Researcher: The target is the Fur-regulated basic protein FbpA from Bacillales: MYKLTNAQQLLLFQLSKPYHDGEKHHPKDAYNTRTVESLVKLKLIEEYHYNRFLHGAIRLTDEGKRTLMDL

The starting binder is a nanobody: QVQLQESGGGLVQAGGSLRLSCKASGITFNIPAMTWYRQAPGKERELVALIYTSGNILTVDSVKGRFTISRDNVQNTVYLEMNNLKPEDTAVYYCNALRSRDMRHYWGQGTQVTVSS

This is the structural model for those sequences.
């Protein structure tokens, strides 16, 4: 069980739904850099290439999904 | 089939109070997060407040100190107490539930809140 800050918990929640209508992928740039980096380090989210986003996209890992369900 | 029913909206004078309710039915499993969103005319739907099963809450700065989210786990109901209402709080308020089994978000039909000056 992770002891997550409110910012980390909110980011996990936001990634559980599409970014907005018409775009399910979440730009890394849309989110606070420190929060993104901390969750990547915990392996609760991951970065991946998506050709519409210059600096990449982020999504929940399987562990990130399980962590969100336990909050 | 998960169904969400909002209630408690209406017309209120600035400075007034309303209590919104959202009852979730058709649920036989964990609902890790329940959330209130709002959408004003011509604007995108925005998060207002979120409550986890743990009881941890998140409230956006624009309503902090004025709005309080709470949850009745026995009745699967989430509430939004809205105090010191302002005209800028005018919006359709939507309830959302995250279902653990499938990681899907379920939405209610919304309830109108109108705050007159």
């Amino acid at each position: 069980m992770y002891k997550l800050t409110n910012a980390q918990q909110l980011l996990l929640f936001q990634l559980s739904k599409p970014y907005h209508d018409g775009e399910k992928h979440h730009p890394k740039d849309a989110y606070n850099t420190r929060t993104v980096e901390s969750l990547v380090k915990l392996k609760l989210i991951e970065e991946y290439h998506y050709n519409r986003f210059l600096h990449g996209a982020i999504r929940l890992t399987d562990e990130g999904k399980r962590t969100l369900m336990d909050l | 089939q998960v169904q969400l029913q909002e209630s408690g909206g209406g017309l209120v004078q600035a400075g007034g109070s309303l209590r919104l309710s959202c009852k979730a039915s058709g649920i036989t499993f964990n609902i890790p997060a329940m959330t209130w969103y709002r959408q004003a005319p011509g604007k995108e739907r925005e998060l207002v407040a979120l409550i986890y099963t743990s009881g941890n809450i998140l409230t956006v700065d624009s309503v902090k100190g004025r709005f309080t989210i709470s949850r009745d786990n026995v009745q699967n109901t989430v509430y939004l107490e809205m105090n010191n209402l302002k005209p800028e709080d005018t919006a359709v308020y939507y309830c959302n539930a995250l279902r653990s089994r499938d990681m899907r978000h379920y939405w209610g039909q919304g309830t109108q809140v109108t705050v007159s000056s």

How does it sit?

Modeller: Every structure and outcome here is a model's prediction, unverified by experiment. Numbering runs sequentially along each chain, not by an antibody scheme. The binder's Ala33, Thr35 and Leu50 surround the target's helical Phe13. CDR2 runs along the target's Asn6, Gln9 and Leu10 and reaches Leu71, the end of the chain shown. CDR3 covers the target's Ser16, Lys17, Lys65, Leu68 and Met69, while framework Tyr37 also meets Lys17. This design is the first template, the running best against which each mutant is compared.

Researcher: Should L50V+I57Q+L58N be considered a downgrade?

Modeller: No, it is essentially a lateral move in the predictions, so the template stays. Val50 still touches the target's Phe13, and position 57 remains peripheral. Asn58 trades packing against the target's Asn6 for a hydrogen bond to its backbone, while the binder's Asn56 loses its bond to Gln9. These changes may cancel.

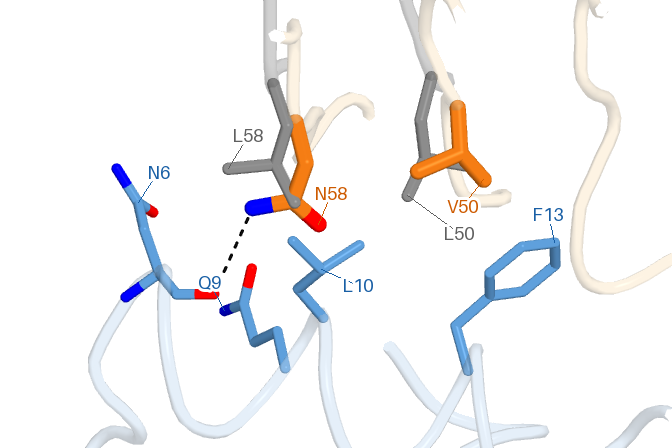
L58N and L50V beside the target's Asn6, Gln9, Leu10 and Phe13, with old side chains gray, new ones orange and target residues blue. In every panel, a dashed line is a polar contact in that particular model; the description keeps to bonds found in a majority of the models.

Researcher: How does S54D stack up against the template?

Modeller: It is predicted to fall behind. Ser54 makes a backbone-to-backbone hydrogen bond with the target's Leu71, whereas the mutant has no reliable placement. A carboxylate may be unwelcome near the target's acidic Asp70 and chain end.

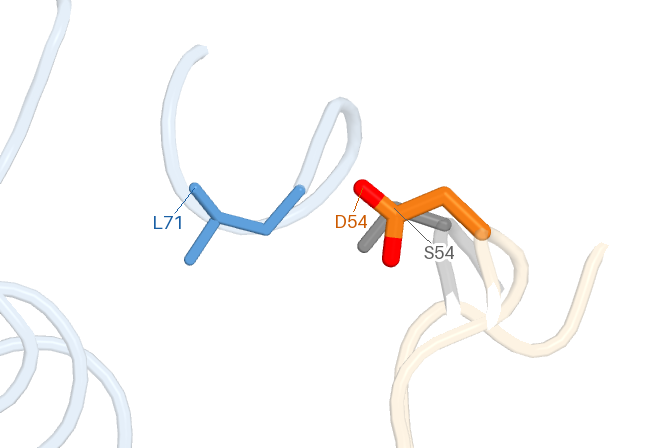
S54D laid onto the earlier design's pose, beside the target's Leu71.

Researcher: Is the effect of Y52L+L58Y+L98E on affinity positive, negative or null?

Modeller: Negative, by prediction, and the docking becomes uncertain. In the template, Tyr52 lies against the target's Gln9 and Leu71, Leu58 against Asn6 and Leu10, and Leu98 against Leu68 and Met69. Putting charge on that last greasy patch could be costly, but the mutations cannot be separated.

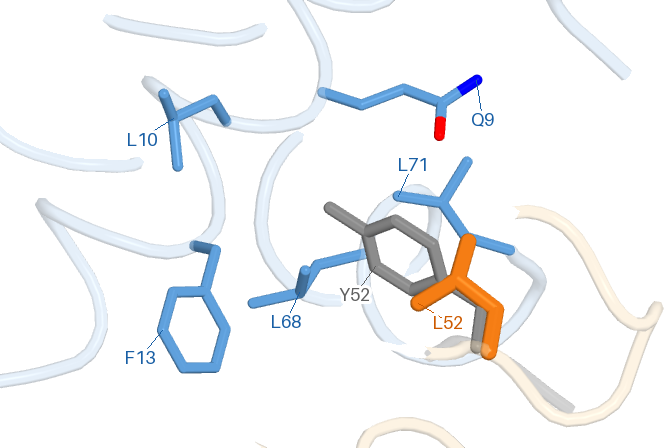
Y52L laid onto the earlier design's pose, among the target's Gln9, Phe13, Leu68 and Leu71.

Researcher: Would you expect Y52V+S100Y to loosen the binder's hold?

Modeller: Yes, the modelled hold loosens, with no dependable pose. Valine probably cannot span the target's Gln9 and Leu71 as Tyr52 does, and tyrosine may crowd the spot where Ser100 meets the target's Met69. Either could be responsible.

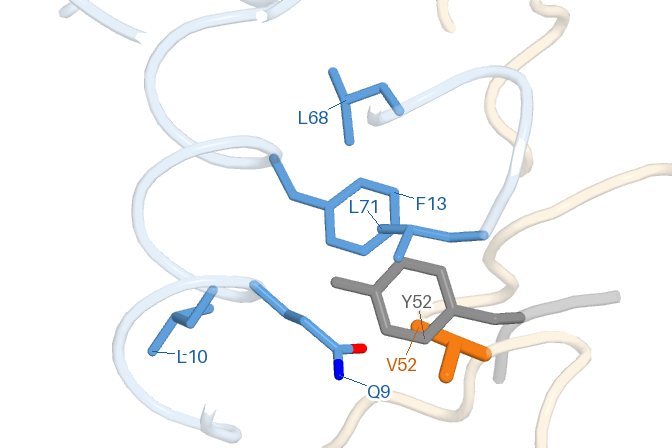
Y52V near the target's Gln9, Phe13, Leu68 and Leu71.

Researcher: Does S54E count as a downgrade?

Modeller: Yes, a predicted downgrade, again without a trustworthy pose. Both acids now fare worse than serine beside the target's Leu71, so extra reach is no remedy. Charge or size may be the trouble.

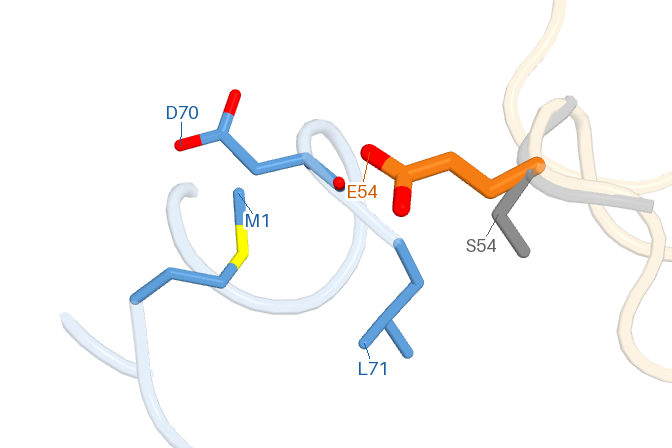
S54E near the target's Met1, Asp70 and Leu71.

Researcher: Where does M34L+M103F stand on binding?

Modeller: Ahead in the predictions, and it becomes the template. Phe103 keeps methionine's contacts with the target's Ser16, Lys65 and Met69 and adds Leu60 and Leu68, although the binder's Leu98 loses Met69. The broad ring plausibly fills this largely nonpolar recess better. Position 34 has no stable target contact either way, but an indirect contribution remains possible.

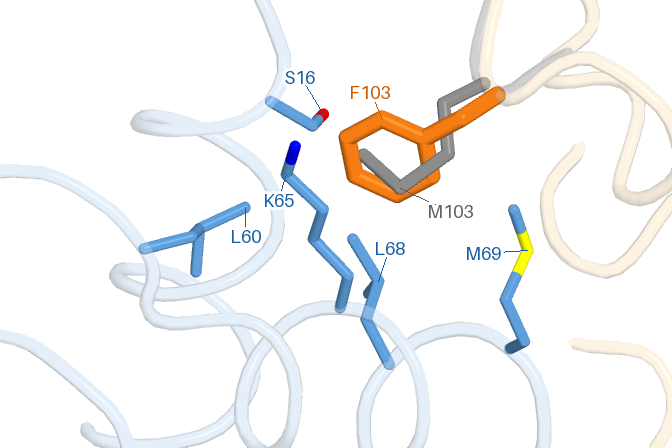
M103F among the target's Ser16, Leu60, Lys65, Leu68 and Met69.

Researcher: Is the effect of Y52F+S100A positive, negative or null?

Modeller: The computed effect is positive, and both mutations carry forward. Phe52 gives up tyrosine's hydrogen bond to the target's Gln9 backbone but keeps the packing and adds Leu68. Ala100 only grazes the target's Met69, and the binder's Leu58 picks up Gln9. The ring seems to matter more than its hydroxyl, though the pair shares the credit.

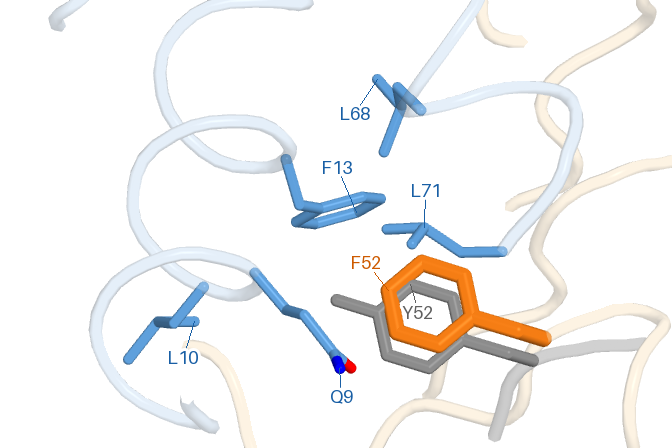
Y52F among the target's Gln9, Phe13, Leu68 and Leu71.

Researcher: Would P32N+A33K+L50Y loosen the hold?

Modeller: Yes, it is predicted to loosen greatly. Asn32 mostly loses proline's contact with the target's Met69. Lys33 and Tyr50 still touch the target's Phe13 and add hydrogen bonds to Leu71 and Gln9, respectively, but the binder's Ser54 loses its bonds to Leu71. Charge and bulk around Phe13 may cost more than the new bonds return.

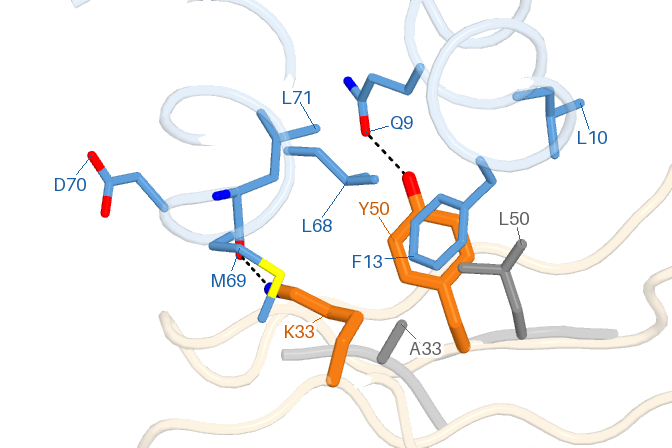
A33K and L50Y near the target's Gln9, Phe13, Met69 and Leu71.

Researcher: Should P32Y be considered a downgrade?

Modeller: Yes, a large predicted one. Tyr32 keeps proline's contact with the target's Met69, adds Leu68 and hydrogen-bonds to the backbones of Leu68 and Leu71, while the binder's Phe52 slips off Gln9. The contacts alone don't explain so large a drop; the big ring may shift the binder's seating.

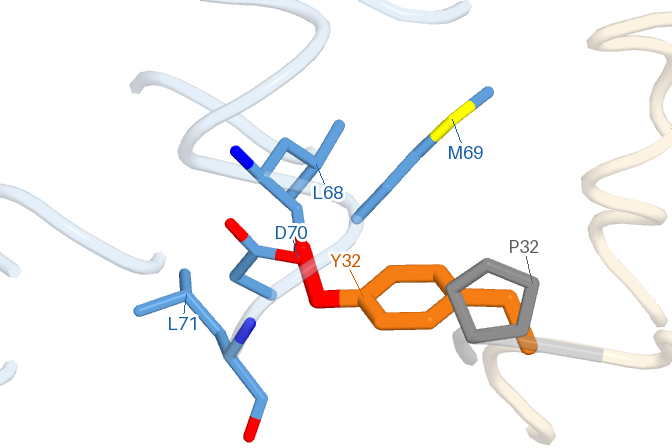
P32Y beside the target's Leu68, Met69 and Leu71.

Researcher: How does L50W+N56D+L58S compare with the template?

Modeller: It falls far behind in predicted binding, with no convincing placement. Tryptophan may overfill Leu50's space against the target's Phe13. Aspartate lacks the amide donor that Asn56 can offer the target's Gln9, and serine has little of Leu58's surface for covering Asn6, Gln9 and Leu10. Any of these could contribute.

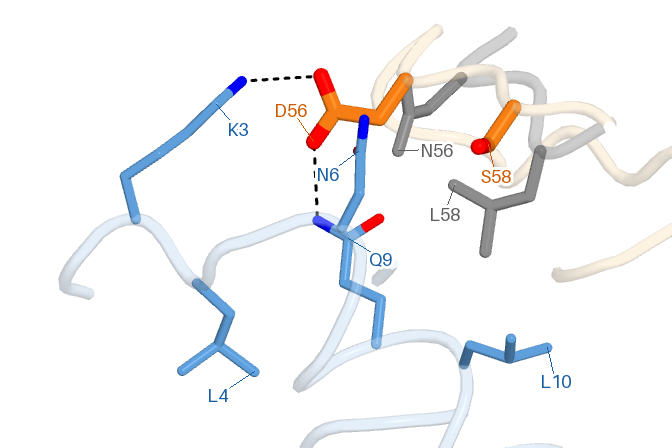
N56D and L58S near the target's Asn6, Gln9 and Leu10.

Researcher: Which way does F103E+H105Q move affinity?

Modeller: The predicted effect is strongly negative, and the pose is unreliable. Glutamate puts charge where Phe103 meets the target's Leu60, Leu68 and Met69. Glutamine replaces His105, which hydrogen-bonds to both the side chain and backbone of the target's Ser16 and rests against Phe13 and Lys17. Either loss could matter.

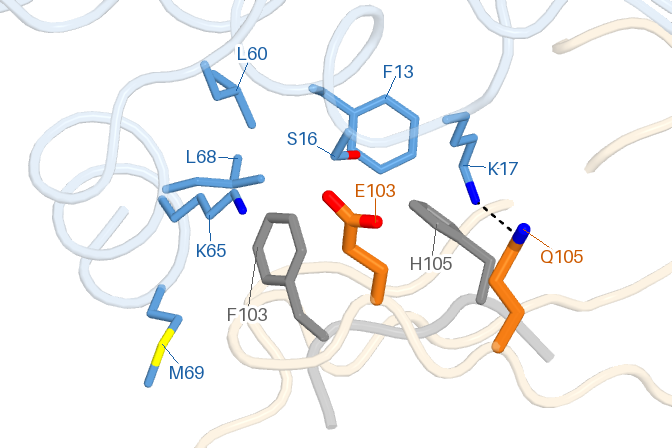
F103E and H105Q near the target's Phe13, Ser16, Lys17, Leu60, Leu68 and Met69.

Researcher: Would you expect P32N+N56Y to weaken the grip?

Modeller: Yes, the modelled grip is much weaker. Asn32 swaps packing on the target's Met69 for a hydrogen bond to the Leu68 backbone. Tyr56 touches the target's Asn6 but gives up the bond to Gln9, and the binder's Phe52 and Leu58 also leave Gln9. That suggests CDR2 loses its fit along this helix.

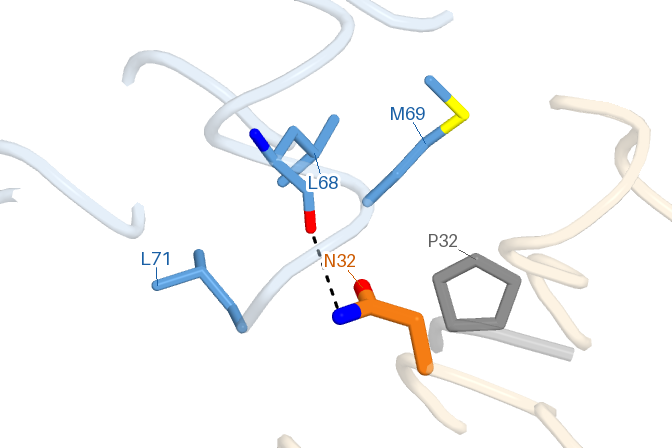
P32N beside the target's Leu68, Met69 and Leu71.

Researcher: Is A33I a downgrade from the template?

Modeller: No, it is a predicted upgrade and becomes the template. Alanine touches only the target's Phe13, whereas isoleucine also reaches Leu68 and Met69. The binder's Leu98 shifts from Leu68 to Met69. This single mutation earns the credit, probably by filling nonpolar space between the target's helices.

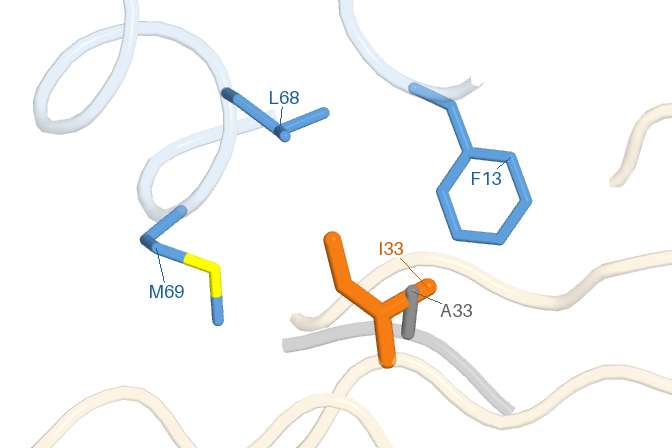
A33I among the target's Phe13, Leu68 and Met69.

Researcher: How does L98P stack up?

Modeller: Far behind, by prediction, and no pose is credible. Leu98 rests against the target's Met69. Proline has less reach and no backbone NH, so it may both leave a gap and distort the base of CDR3.

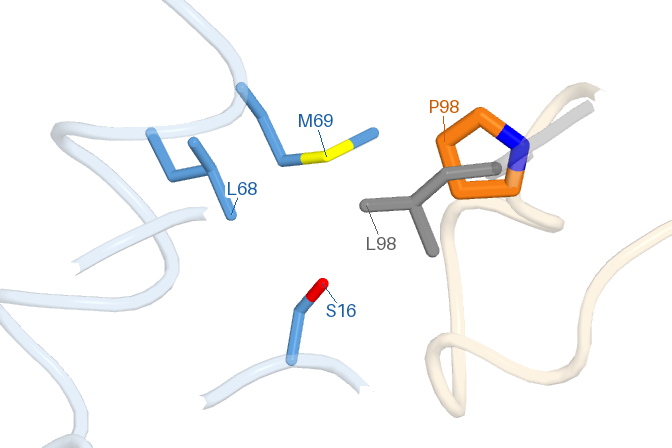
L98P near the target's Ser16, Leu68 and Met69.

Researcher: Is the effect of I31T+P32A+T53K positive, negative or null?

Modeller: Positive in the model, and all three join the template. Thr53 hydrogen-bonds to the target's Met69 backbone; Lys53 instead forms a salt bridge with Asp70 and a backbone bond with Leu71. Thr31 just brushes the target's Met69, the binder's Ala100 eases off it, and position 32 now makes no lasting contact as either proline or alanine. Charge pairing is a plausible explanation, though no mutant isolates it.

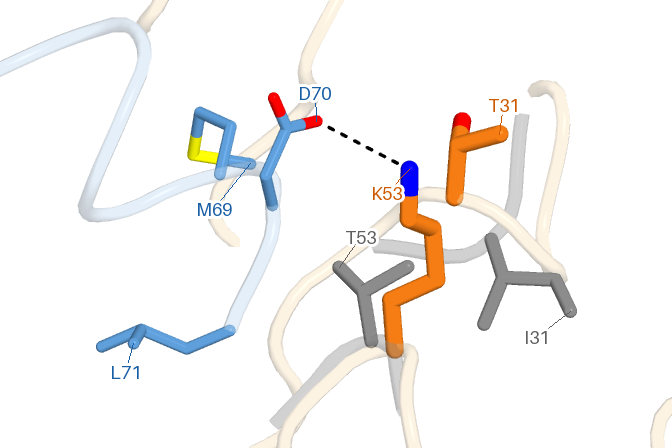
T53K and I31T beside the target's Met69, Asp70 and Leu71.

Researcher: Would L98S loosen the hold?

Modeller: Yes, sharply, according to the prediction. Ser98 loses leucine's contact with the target's Met69 and hardly reaches Phe13. The binder's Ile33 also leaves Met69, and Lys53 loses its salt bridge and its bond to Leu71. Leucine's nonpolar bulk appears to support the neighboring contacts too.

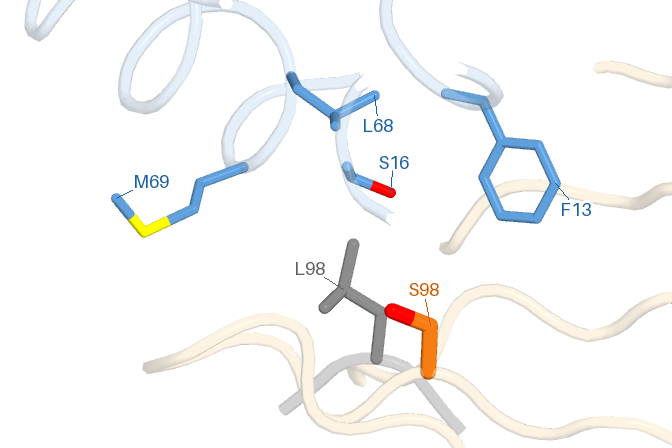
L98S near the target's Phe13, Ser16, Leu68 and Met69.

Researcher: Should N56A+A100V+F103I be considered a downgrade?

Modeller: Yes, a steep predicted downgrade. Ala56 cannot hydrogen-bond to the target's Gln9, Ile103 misses the target's Leu60 and Leu68, and the binder's Lys53 loses its salt bridge. Val100 gains packing against the target's Met69, apparently too little to compensate.

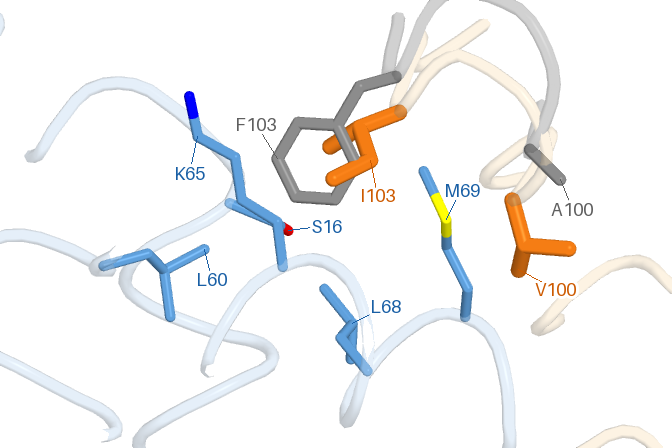
F103I and A100V near the target's Ser16, Leu60, Lys65, Leu68 and Met69.

Researcher: How does F103N fare against the template?

Modeller: It is predicted to trail. Asparagine only skims the target's Met69 and loses phenylalanine's contacts with Ser16, Leu60, Lys65 and Leu68. This single mutation supports the inference that the recess suits a large nonpolar side chain.

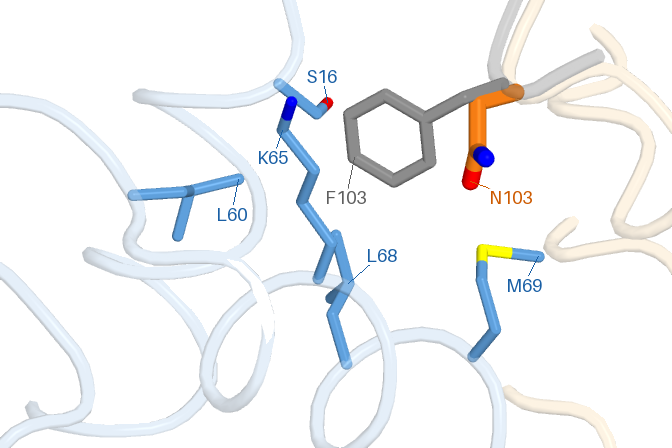
F103N near the target's Ser16, Leu60, Lys65, Leu68 and Met69.

Researcher: Which design comes out best overall?

Modeller: The one carrying I31T+P32A+A33I+M34L+Y52F+T53K+S100A+M103F. It is predicted to bind far better than the start, with a confidently modelled interface.

Its sequence is: QVQLQESGGGLVQAGGSLRLSCKASGITFNTAILTWYRQAPGKERELVALIFKSGNILTVDSVKGRFTISRDNVQNTVYLEMNNLKPEDTAVYYCNALRARDFRHYWGQGTQVTVSS

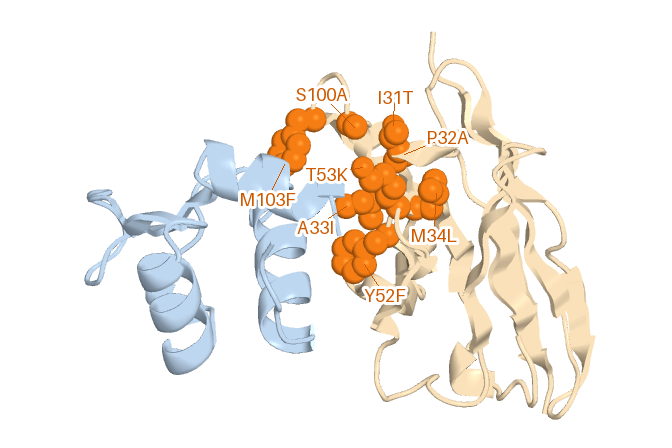
The final complex, with the target pale blue, the binder pale orange and side chains that differ from the start as orange spheres.

Researcher: What does this target want from a binder?

Modeller: The predictions favor well-fitted nonpolar side chains over the target's Phe13, Leu60, Leu68 and Met69. On the binder, that means isoleucine at 33, leucine at 98 and phenylalanine at 103, with Thr35 and Leu50 also against Phe13. Phe52 and Leu58 cover the target's Gln9 and its neighbors.

Around this core, the favored design has the binder's Asn56 bonded to Gln9, His105 to Ser16 and Ser54 to Leu71, with Lys53 pairing with Asp70 and Tyr37 resting on Lys17. Of these, only position 54 is tested alone.

The predictions disfavor acids at binder position 54, tyrosine at 32, proline or serine at 98, and asparagine at 103. Less certainly, since the mutations come in groups, they argue against charge at 33, 98 or 103, large rings at 50 and losing the ring at 52. Extra hydrogen bonds are not favored when they seem to come at the expense of the existing fit.